The target is a bacterial NIF system FeS cluster assembly NifU C-terminal domain-containing protein.

Target sequence: MIEKIEKALKEIRPSLQADGGDVEFVSVENGIVKVRLTGACGGCPMSQMTLKQGIEKFVKKAVPEILSVEAV

Starting antibody Fv, with heavy (HC) and light (LC) chains each numbered sequentially: VH: EVQLVQSGAEVKKPGASVKVSCKASGYTFASHAIHWVRQAPGQGLEWMGRIFIGTGRTNYAQKFQGRVTMTRDTSISTAYMELSRLRSDDTAVYYCARDINPYWGQGTLVTVSS VL: QSVLTQPPSVSEAPRQRVTISCSGSSSYLEDLLVHWYQQLPGKAPKLLIYYDDIRNAGVSDRFSGSKSGTSASLAISGLQSEDEADYYCAASKPFFKGMVFGGGTKLTVL

The predicted pose of the binder on its target:
């Protein structure tokens, strides 16, 4: 599970890095994936929500068994 | 309150260029992208490109590559779209919009006629 | 020709439900996120649904979005006369690198 999640996140990192941001895997517990959003996207609550939702859609497609993605 | 206020209508001749401005207020300008979308009279919406304000990075629709330039001036919270080598079929209302969010400018009519 | 196909128009009676389709060629939409916009006459577009099925803040729950394989749909229940508008689907790669609009659908409430 963790390996698949990290692989999915690795696929989207270039898109985030192009806009000056990034995403890091933190943990997974009870189907909840925790990530850290950094760079240009890390400080804006509105941007974090939209970005979290986009990451969640992508990761769920690759790893259907997760429940959600949350930013820490 | 988030607002995007665009420059006024313009009339241009074929071959000229137009530069439309979009002044943002009510949010952190550098943390968001500005998209440019146009709509010819009686037609649908057409995405032209976007600029991420914080880095200045742009992505243009292939149709406009080489004719469109999107820029910004963060000191006055203003984004710009310049379209060169205008043709009559560039007549449209040009909109700026923040990210994919509901915040759209009021539109700028650009008329290209000889 | 638009990459995304929408019916040019749809109509339905007040209080009924309507769906508006948005499809691409082959599996075009499979890896993209779909958004839906409402454009009232003379107004700028308004975001209704983003990321396939997430309703934008302040949008009535009468509006819903879905995507299945090669097509996406906007559903509007409890139709009201103020729902008469043009509706556009749009598709983008995750994290907003490029976007394309469908041709638009004119909704008439009869």
């Amino acid at each position: 599970m963790i390996e698949k999640i990290e692989k999915a996140l690795k696929e989207i990192r270039p898109s985030l890095q192009a806009d000056g941001g990034d995403v890091e895997f933190v943990s997974v517990e009870n189907g909840i994936v925790k990530v850290r959003l950094t760079g240009a996207c890390g400080g804006c609550p509105m941007s974090q929500m939209t970005l979290k939702q986009g990451i969640e859609k992508f990761v769920k497609k690759a790893v259907p068994e997760i429940l959600s993605v949350e930013a820490v | 309150e988030v607002q995007l206020v665009q420059s006024g209508a313009e009339v241009k001749k074929p071959g000229a260029s137009v530069k439309v401005s979009c002044k943002a207020s009510g949010y952190t300008f550098a943390s968001h992208a500005i998209h440019w979308v146009r709509q010819a009279p009686g037609q649908g919406l057409e995405w032209m490109g976007r600029i991420f304000i914080g880095t200045g990075r742009t992505n243009y629709a292939q149709k406009f590559q080489g004719r469109v330039t999107m820029t910004r001036d963060t000191s006055i919270s203003t984004a710009y779209m310049e379209l060169s080598r205008l043709r009559s079929d560039d007549t449209a209302v040009y909109y700026c919009a923040r990210d994919i969010n509901p915040y759209w400018g009021q539109g700028t009519l650009v008329t290209v006629s000889s | 020709q638009s990459v995304l196909t929408q019916p040019p128009s749809v109509s339905e009676a007040p209080r009924q439900r309507v769906t508006i389709s948005c499809s691409g060629s082959s599996s075009y939409l499979e890896d993209l996120l779909v958004h839906w916009y409402q454009q009232l006459p003379g107004k700028a577009p308004k975001l209704l649904i983003y990321y396939d099925d997430i309703r934008n803040a302040g949008v009535s729950d009468r509006f819903s979005g879905s995507k299945s394989g090669t097509s996406a749909s906007l559903a509007i229940s409890g139709l009201q006369s103020e729902d008469e508008a043009d509706y556009y689907c749009a598709a983008s790669k995750p994290f907003f690198k490029g976007m394309v609009f469908g041709g638009g659908t004119k909704l008439t409430v009869l």

All structures and all gains or losses in binding described here are computed, and none has been checked by measurement.

The first variant combines HC F52G with LC Y51G and I54F, and predicted binding is weaker. In the starting design, HC Phe52 rests against target Asp19 and Ala40, while LC Tyr51 hydrogen-bonds to the backbone of target Thr50 and lies along Gln53, Gly54 and Lys57. LC Ile54 also meets target Gln53. The variant cannot be placed reliably, but stripping away two aromatic rings probably costs much of that packing.

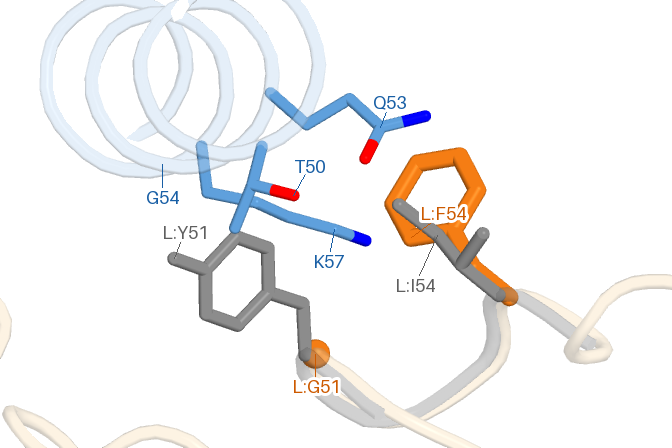
LC Y51G and I54F are laid onto the earlier pose, with old side chains in gray, new ones in orange, and target Thr50, Gln53, Gly54 and Lys57 in blue. The close-ups each come from a single predicted structure, whose polar contacts are dashed; the text counts only contacts that most of the models share.

With HC A30T, R57N and D99E, predicted affinity rises. HC Asn57 keeps the arginine's packing and backbone hydrogen bond with target Ala18, and its shorter amide adds a hydrogen bond to Asp19. LC Lys97 also trades packing for a further hydrogen bond at target Ser15. HC positions 30 and 99 make no stable contact before or after, so Asn57 is a plausible contributor, though it is not tested alone. This variant becomes the parent sequence.

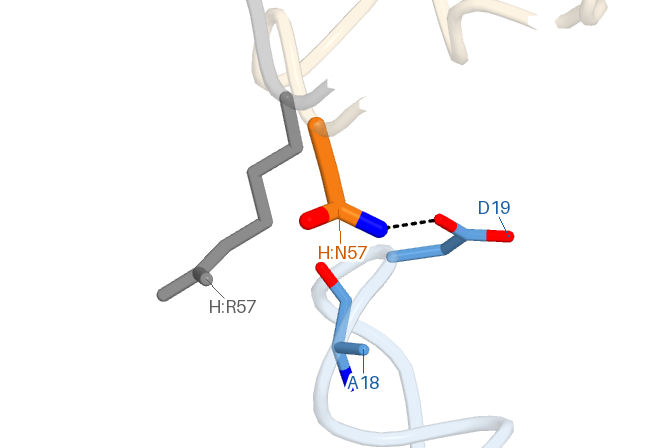
HC R57N is shown beside target Ala18 and Asp19.

HC F52H and I100R together with LC D53W are predicted to diminish binding sharply. In the parent sequence, HC Phe52 contacts target Asp19, HC Ile100 contacts target Thr50, and LC Asp53 forms a salt bridge with target Lys57. No dependable pose emerges, so one can only infer that losing the ion pair and making two hydrophobic contacts polar is a poor exchange.

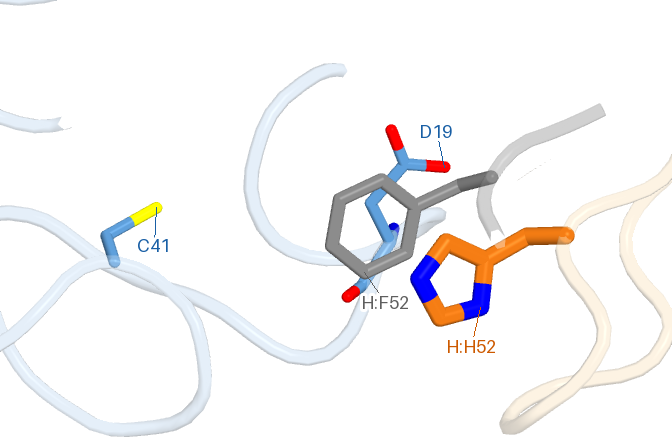
HC F52H is shown with target Asp19 and Cys41.

LC P94V, on its own, strengthens the modelled interaction. The proline in CDR-L3 only grazes target Ser15 and Phe58, whereas valine settles against Gly54. A glycine leaves a shallow hollow on a helix face, and a small branched side chain seems well suited to fill it. The parent sequence takes on LC Val94.

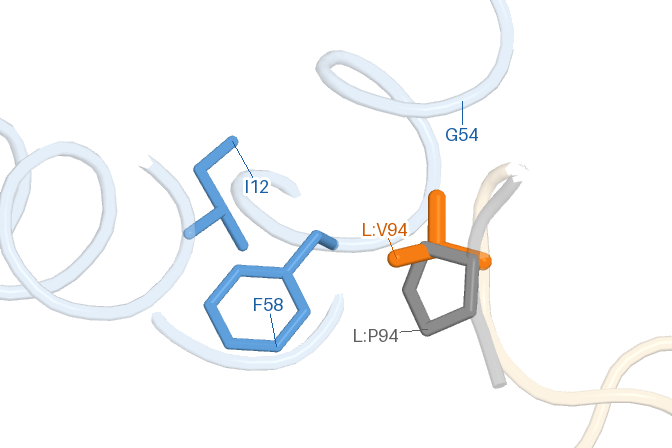
LC P94V is shown among target Ile12, Gly54 and Phe58.

The next variant carries HC S31G, LC V34A and the reversion LC V94P, and predicted affinity falls. HC Ser31 only skims target Cys44 and Ser47, and glycine gains a backbone hydrogen bond to Ser47. LC position 34 has no stable contact either way, but the returning proline gives up target Gly54. That loss fits the earlier gain from valine, although the other mutations may contribute.

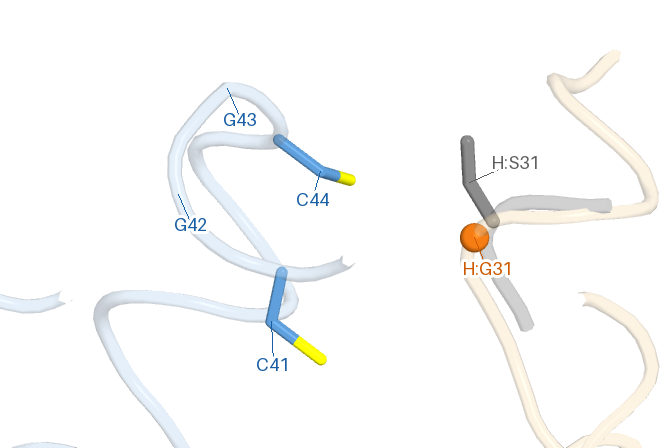
HC S31G is shown near target Cys41, Gly42, Gly43 and Cys44.

HC I100P with LC Y28I and D31K leaves predicted binding about the same. In CDR-H3, proline keeps the isoleucine's contact with target Thr50 but drops Met46, and LC position 28 has no lasting contact in either form. LC Lys31 loses the aspartate's salt bridge to target Lys61 and hardly reaches it. The bridge therefore looks dispensable, unless the other mutations compensate. The parent sequence is unchanged.

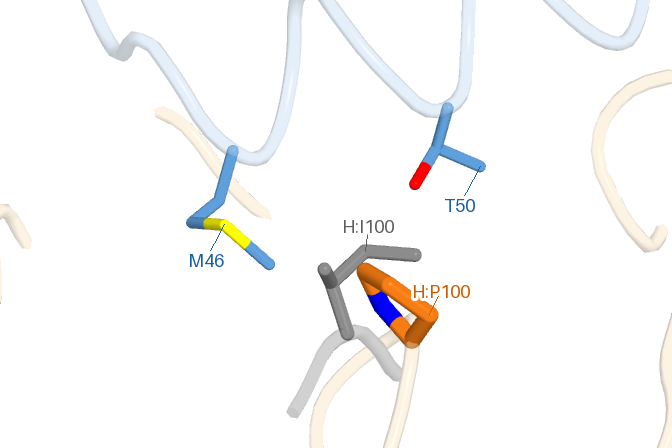
HC I100P is shown with target Met46 and Thr50.

When HC T55K and N57F are joined by LC K97Y, the modelled interaction gets much weaker. All three original residues meet target Asp19: HC Thr55 by packing, HC Asn57 by a hydrogen bond, and LC Lys97 by a salt bridge, alongside its hydrogen bonds to Ser15. Afterwards HC Lys55 merely brushes target Ala40, HC Phe57 lies against Gly20 and Ala40, and LC Tyr97 against Ala18 and Asp19. LC Phe95 also slips off target Gly54 and Ile55. Covering a carboxylate while removing polar partners is a likely cost.

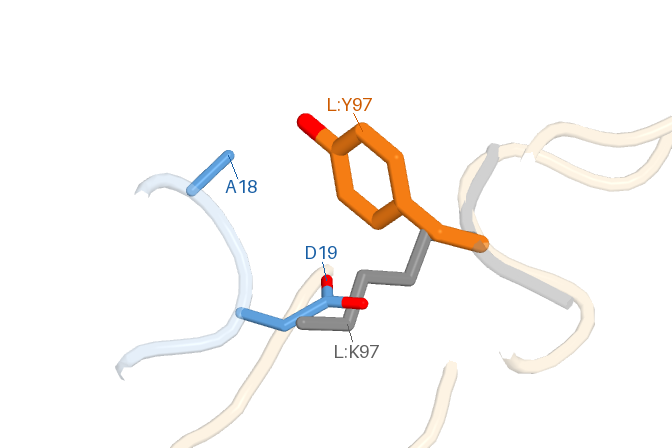
LC K97Y is shown at target Ala18 and Asp19, with the old binder laid onto the new pose.

LC D31F, L33T and D53K make the antibody far less likely to bind, by the model. In the parent sequence, LC Asp31 pairs with target Lys61, while LC Leu33 leans on target Lys57 and LC Asp53 balances its charge. The new arrangement is uncertain, but removing two acids and adding a lysine probably works against this positively charged stretch of helix.

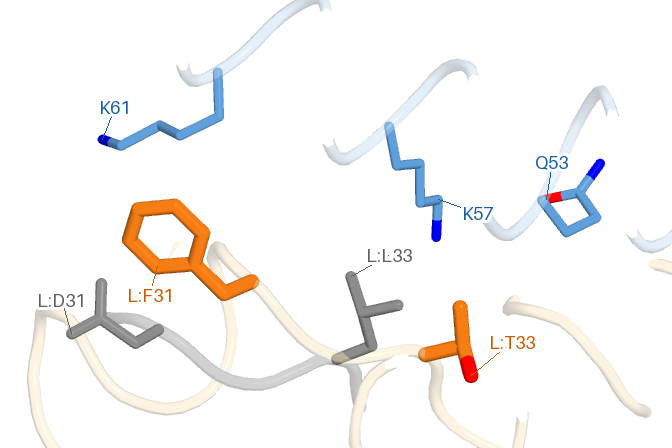
LC L33T and D31F are shown with target Gln53, Lys57 and Lys61.

After the single mutation LC F96H, predicted affinity falls steeply. The phenylalanine only grazes target Thr50 and the histidine has no stable contact, so direct packing does not explain the drop. Elsewhere, HC Asn57 lets go of target Ala18 and Asp19, and LC Lys97 loses a hydrogen bond to Ser15. The hydrophobic ring may support CDR-L3 and its neighbours in a way that the more polar imidazole cannot.

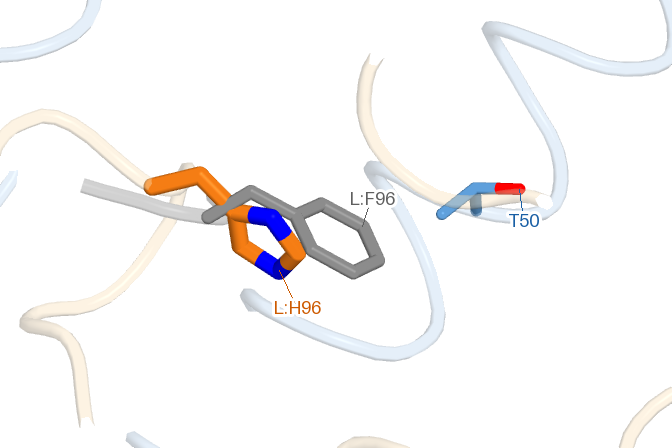
LC F96H is shown beside target Thr50.

Predicted binding is much weaker for HC F52W combined with LC I54F and F96Y. Locally the changes look harmless: HC Trp52 stays on target Asp19 and adds a hydrogen bond to its backbone, LC Phe54 reaches target Lys57 as well as Gln53, and LC Tyr96 still skims Thr50. However, HC Asn57 again loses target Ala18 and Asp19, and LC Phe95 loses Gly54. The added bulk may displace contacts worth more than those it creates.

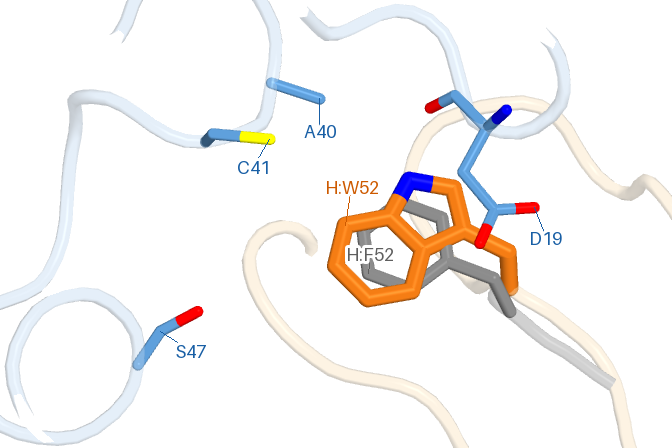
HC F52W is shown with target Asp19, Ala40, Cys41 and Ser47.

HC I100M with LC D53P and F95I greatly weakens the modelled interaction. LC Phe95 normally fills a hydrophobic patch formed by target Leu16, Leu51, Gly54 and Ile55. Isoleucine instead meets Ile12 and makes a backbone hydrogen bond to Ser15. HC Met100 has only a loose hold on target Met46 and Thr50, and LC Pro53 abandons the salt bridge to Lys57. LC Asp52 picks up that lysine, but LC Glu30 and Tyr50 lose target Lys61 and Gln53 respectively, suggesting that the light chain has shifted.

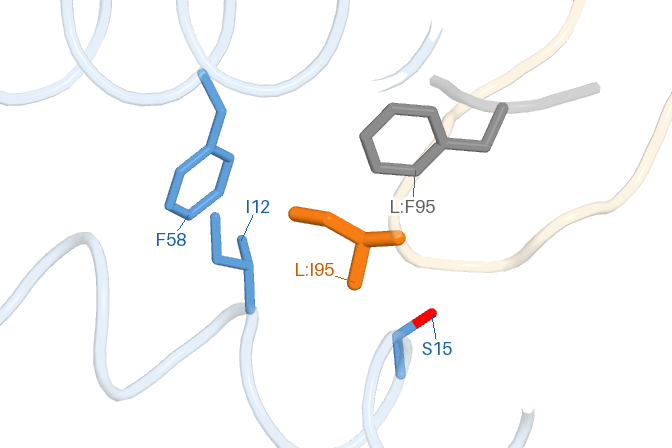
LC F95I is shown with target Ile12, Ser15 and Phe58, with the old binder laid onto the new pose.

HC P102D with LC L33Y and K93P is predicted to boost binding. LC Tyr33 lies against target Lys57 just as leucine does, and the other two positions make no stable contact before or after. HC His32 gains packing with target Ser47, while HC Thr55 loses Asp19, LC Tyr51 loses packing with Thr50, and LC Lys67 approaches the like-charged Lys61. These contacts do not account for the gain, which might instead come from loop shape. All three mutations enter the parent sequence.

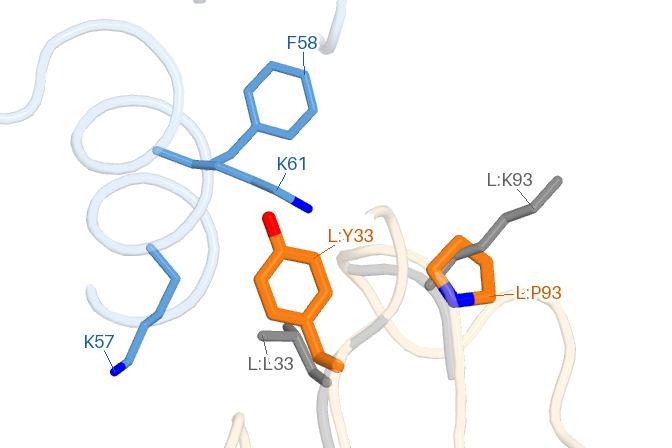
LC L33Y and K93P are shown with target Lys57, Phe58 and Lys61.

With LC Y33E alone, predicted affinity falls. The glutamate keeps the contact with target Lys57 and adds a salt bridge, and LC Asp52 forms one too. Yet that lysine loses its bridge to LC Asp53 and its packing with LC Tyr51 and Ile54. The extra acid appears to draw it out of a better arrangement, in which its aliphatic stem is well covered and its charge already paired.

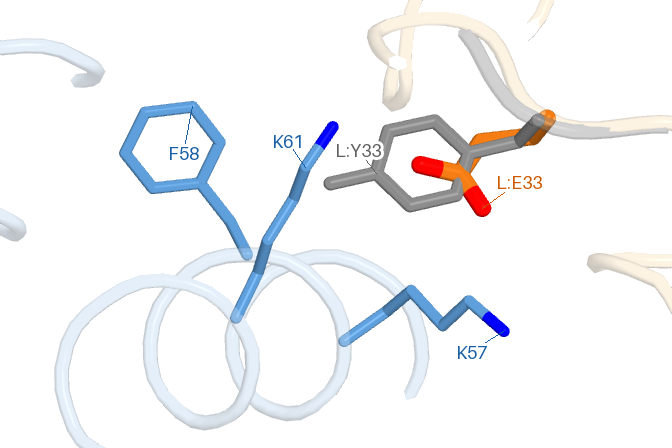
LC Y33E is shown near target Lys57, Phe58 and Lys61.

A variant bearing HC T55P with LC D53I and I54S is much less likely to bind, by the model. HC Thr55 has only glancing contact with target Ala18, Asp19 and Gly20, but LC Asp53 pairs with target Lys57, and LC Ile54 covers Gln53 and Lys57. The variant has no trustworthy pose. Losing both charge pairing and packing at Lys57 is a plausible cause, and proline could also distort CDR-H2.

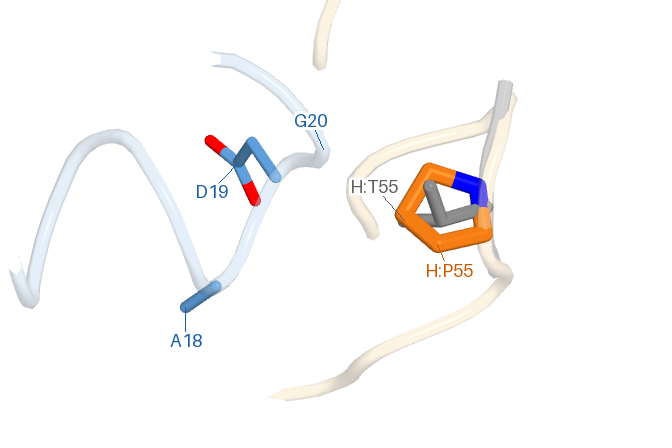
HC T55P is laid onto the earlier pose beside target Ala18, Asp19 and Gly20.

For HC F52R with LC D53Y and F95Y, predicted binding is far weaker. The mutations remove the ring lying on target Asp19 and Ala40, take away the acid paired with target Lys57, and add a hydroxyl to the ring that occupies the hydrophobic patch. Burying a hydroxyl among leucines and isoleucines is usually costly, but the new contacts cannot be modelled with confidence and the three effects cannot be separated.

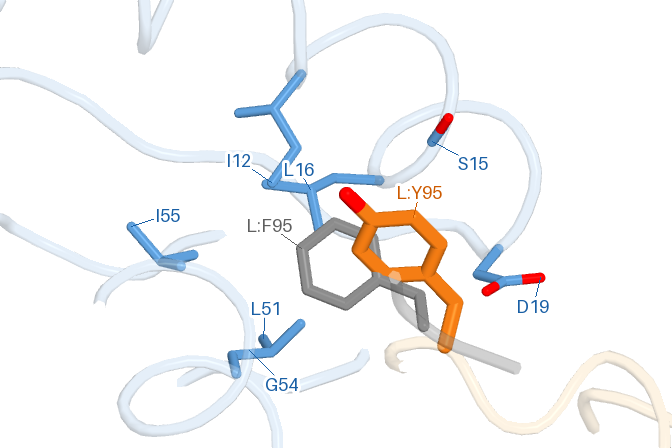
LC F95Y is shown among target Ile12, Ser15, Leu16, Asp19, Leu51, Gly54 and Ile55.

LC D31G, I54F and F95L bring a large fall in predicted affinity. LC Leu95 retains target Ser15 and Leu16 but loses Ile12, Leu51, Gly54 and Ile55. LC Gly31 gives up the salt bridge to target Lys61, and neighbouring Glu30 loses its backbone hydrogen bond there. LC Phe54 keeps the isoleucine's partners, though LC Tyr51 leaves target Lys57. Since an earlier variant tolerates losing the Lys61 bridge, the underfilled patch is a leading suspect, but I54F also appears only in variants predicted to be weaker.

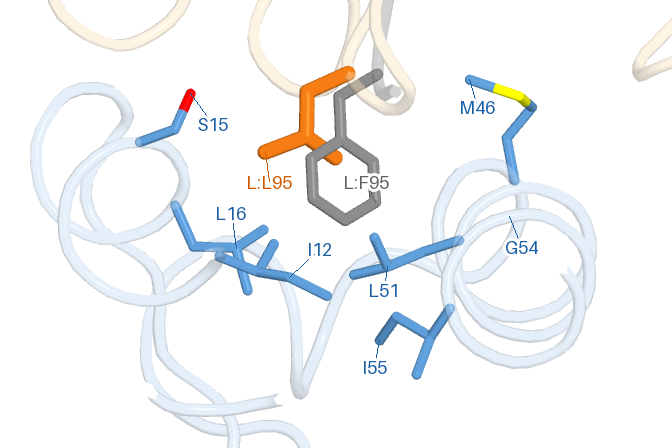
LC F95L is shown among target Ile12, Ser15, Leu16, Met46, Leu51, Gly54 and Ile55.

The best design is the parent sequence carrying HC A30T, R57N, D99E and P102D with LC L33Y, K93P and P94V. Its predicted binding is far stronger than that of the start, and its interface is modelled with confidence.

Final sequence: VH: EVQLVQSGAEVKKPGASVKVSCKASGYTFTSHAIHWVRQAPGQGLEWMGRIFIGTGNTNYAQKFQGRVTMTRDTSISTAYMELSRLRSDDTAVYYCAREINDYWGQGTLVTVSS VL: QSVLTQPPSVSEAPRQRVTISCSGSSSYLEDLYVHWYQQLPGKAPKLLIYYDDIRNAGVSDRFSGSKSGTSASLAISGLQSEDEADYYCAASPVFFKGMVFGGGTKLTVL

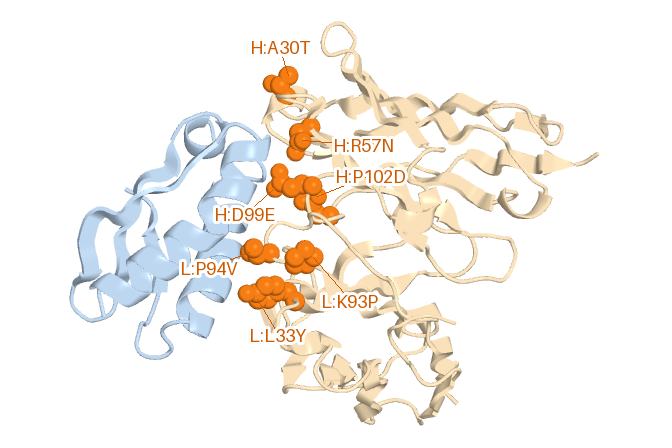
The whole final complex is shown with the target in pale blue, the binder in pale orange, and side chains that differ from the start as orange spheres.

Against this target, the predictions favor a hydrophobic CDR-L3 tip: phenylalanine at LC 95 spanning target Ile12, Leu16, Leu51 and Ile55, valine at LC 94 against target Gly54 and Phe58, and phenylalanine at LC 96, apparently as support. At target Asp19 they favor polar partners, namely HC Arg50, HC Asn57 and LC Lys97, with HC Phe52 alongside. At target Lys57 and Gln53 they favor a well-placed acid at LC 53, packing from LC Tyr33, Tyr51 and Ile54, and a hydrogen bond from LC Tyr50. The salt bridge from LC Asp31 to target Lys61 seems less important.

Single mutations argue against proline at LC 94, histidine at LC 96 and glutamate at LC 33. Less directly, because the mutations come in groups, the predictions disfavor replacing HC Phe52, LC Asp53, LC Ile54 or LC Phe95, or exchanging the polar partners of target Asp19 for aromatic rings. They give little reward for a new hydrogen bond or salt bridge that comes at the expense of these contacts.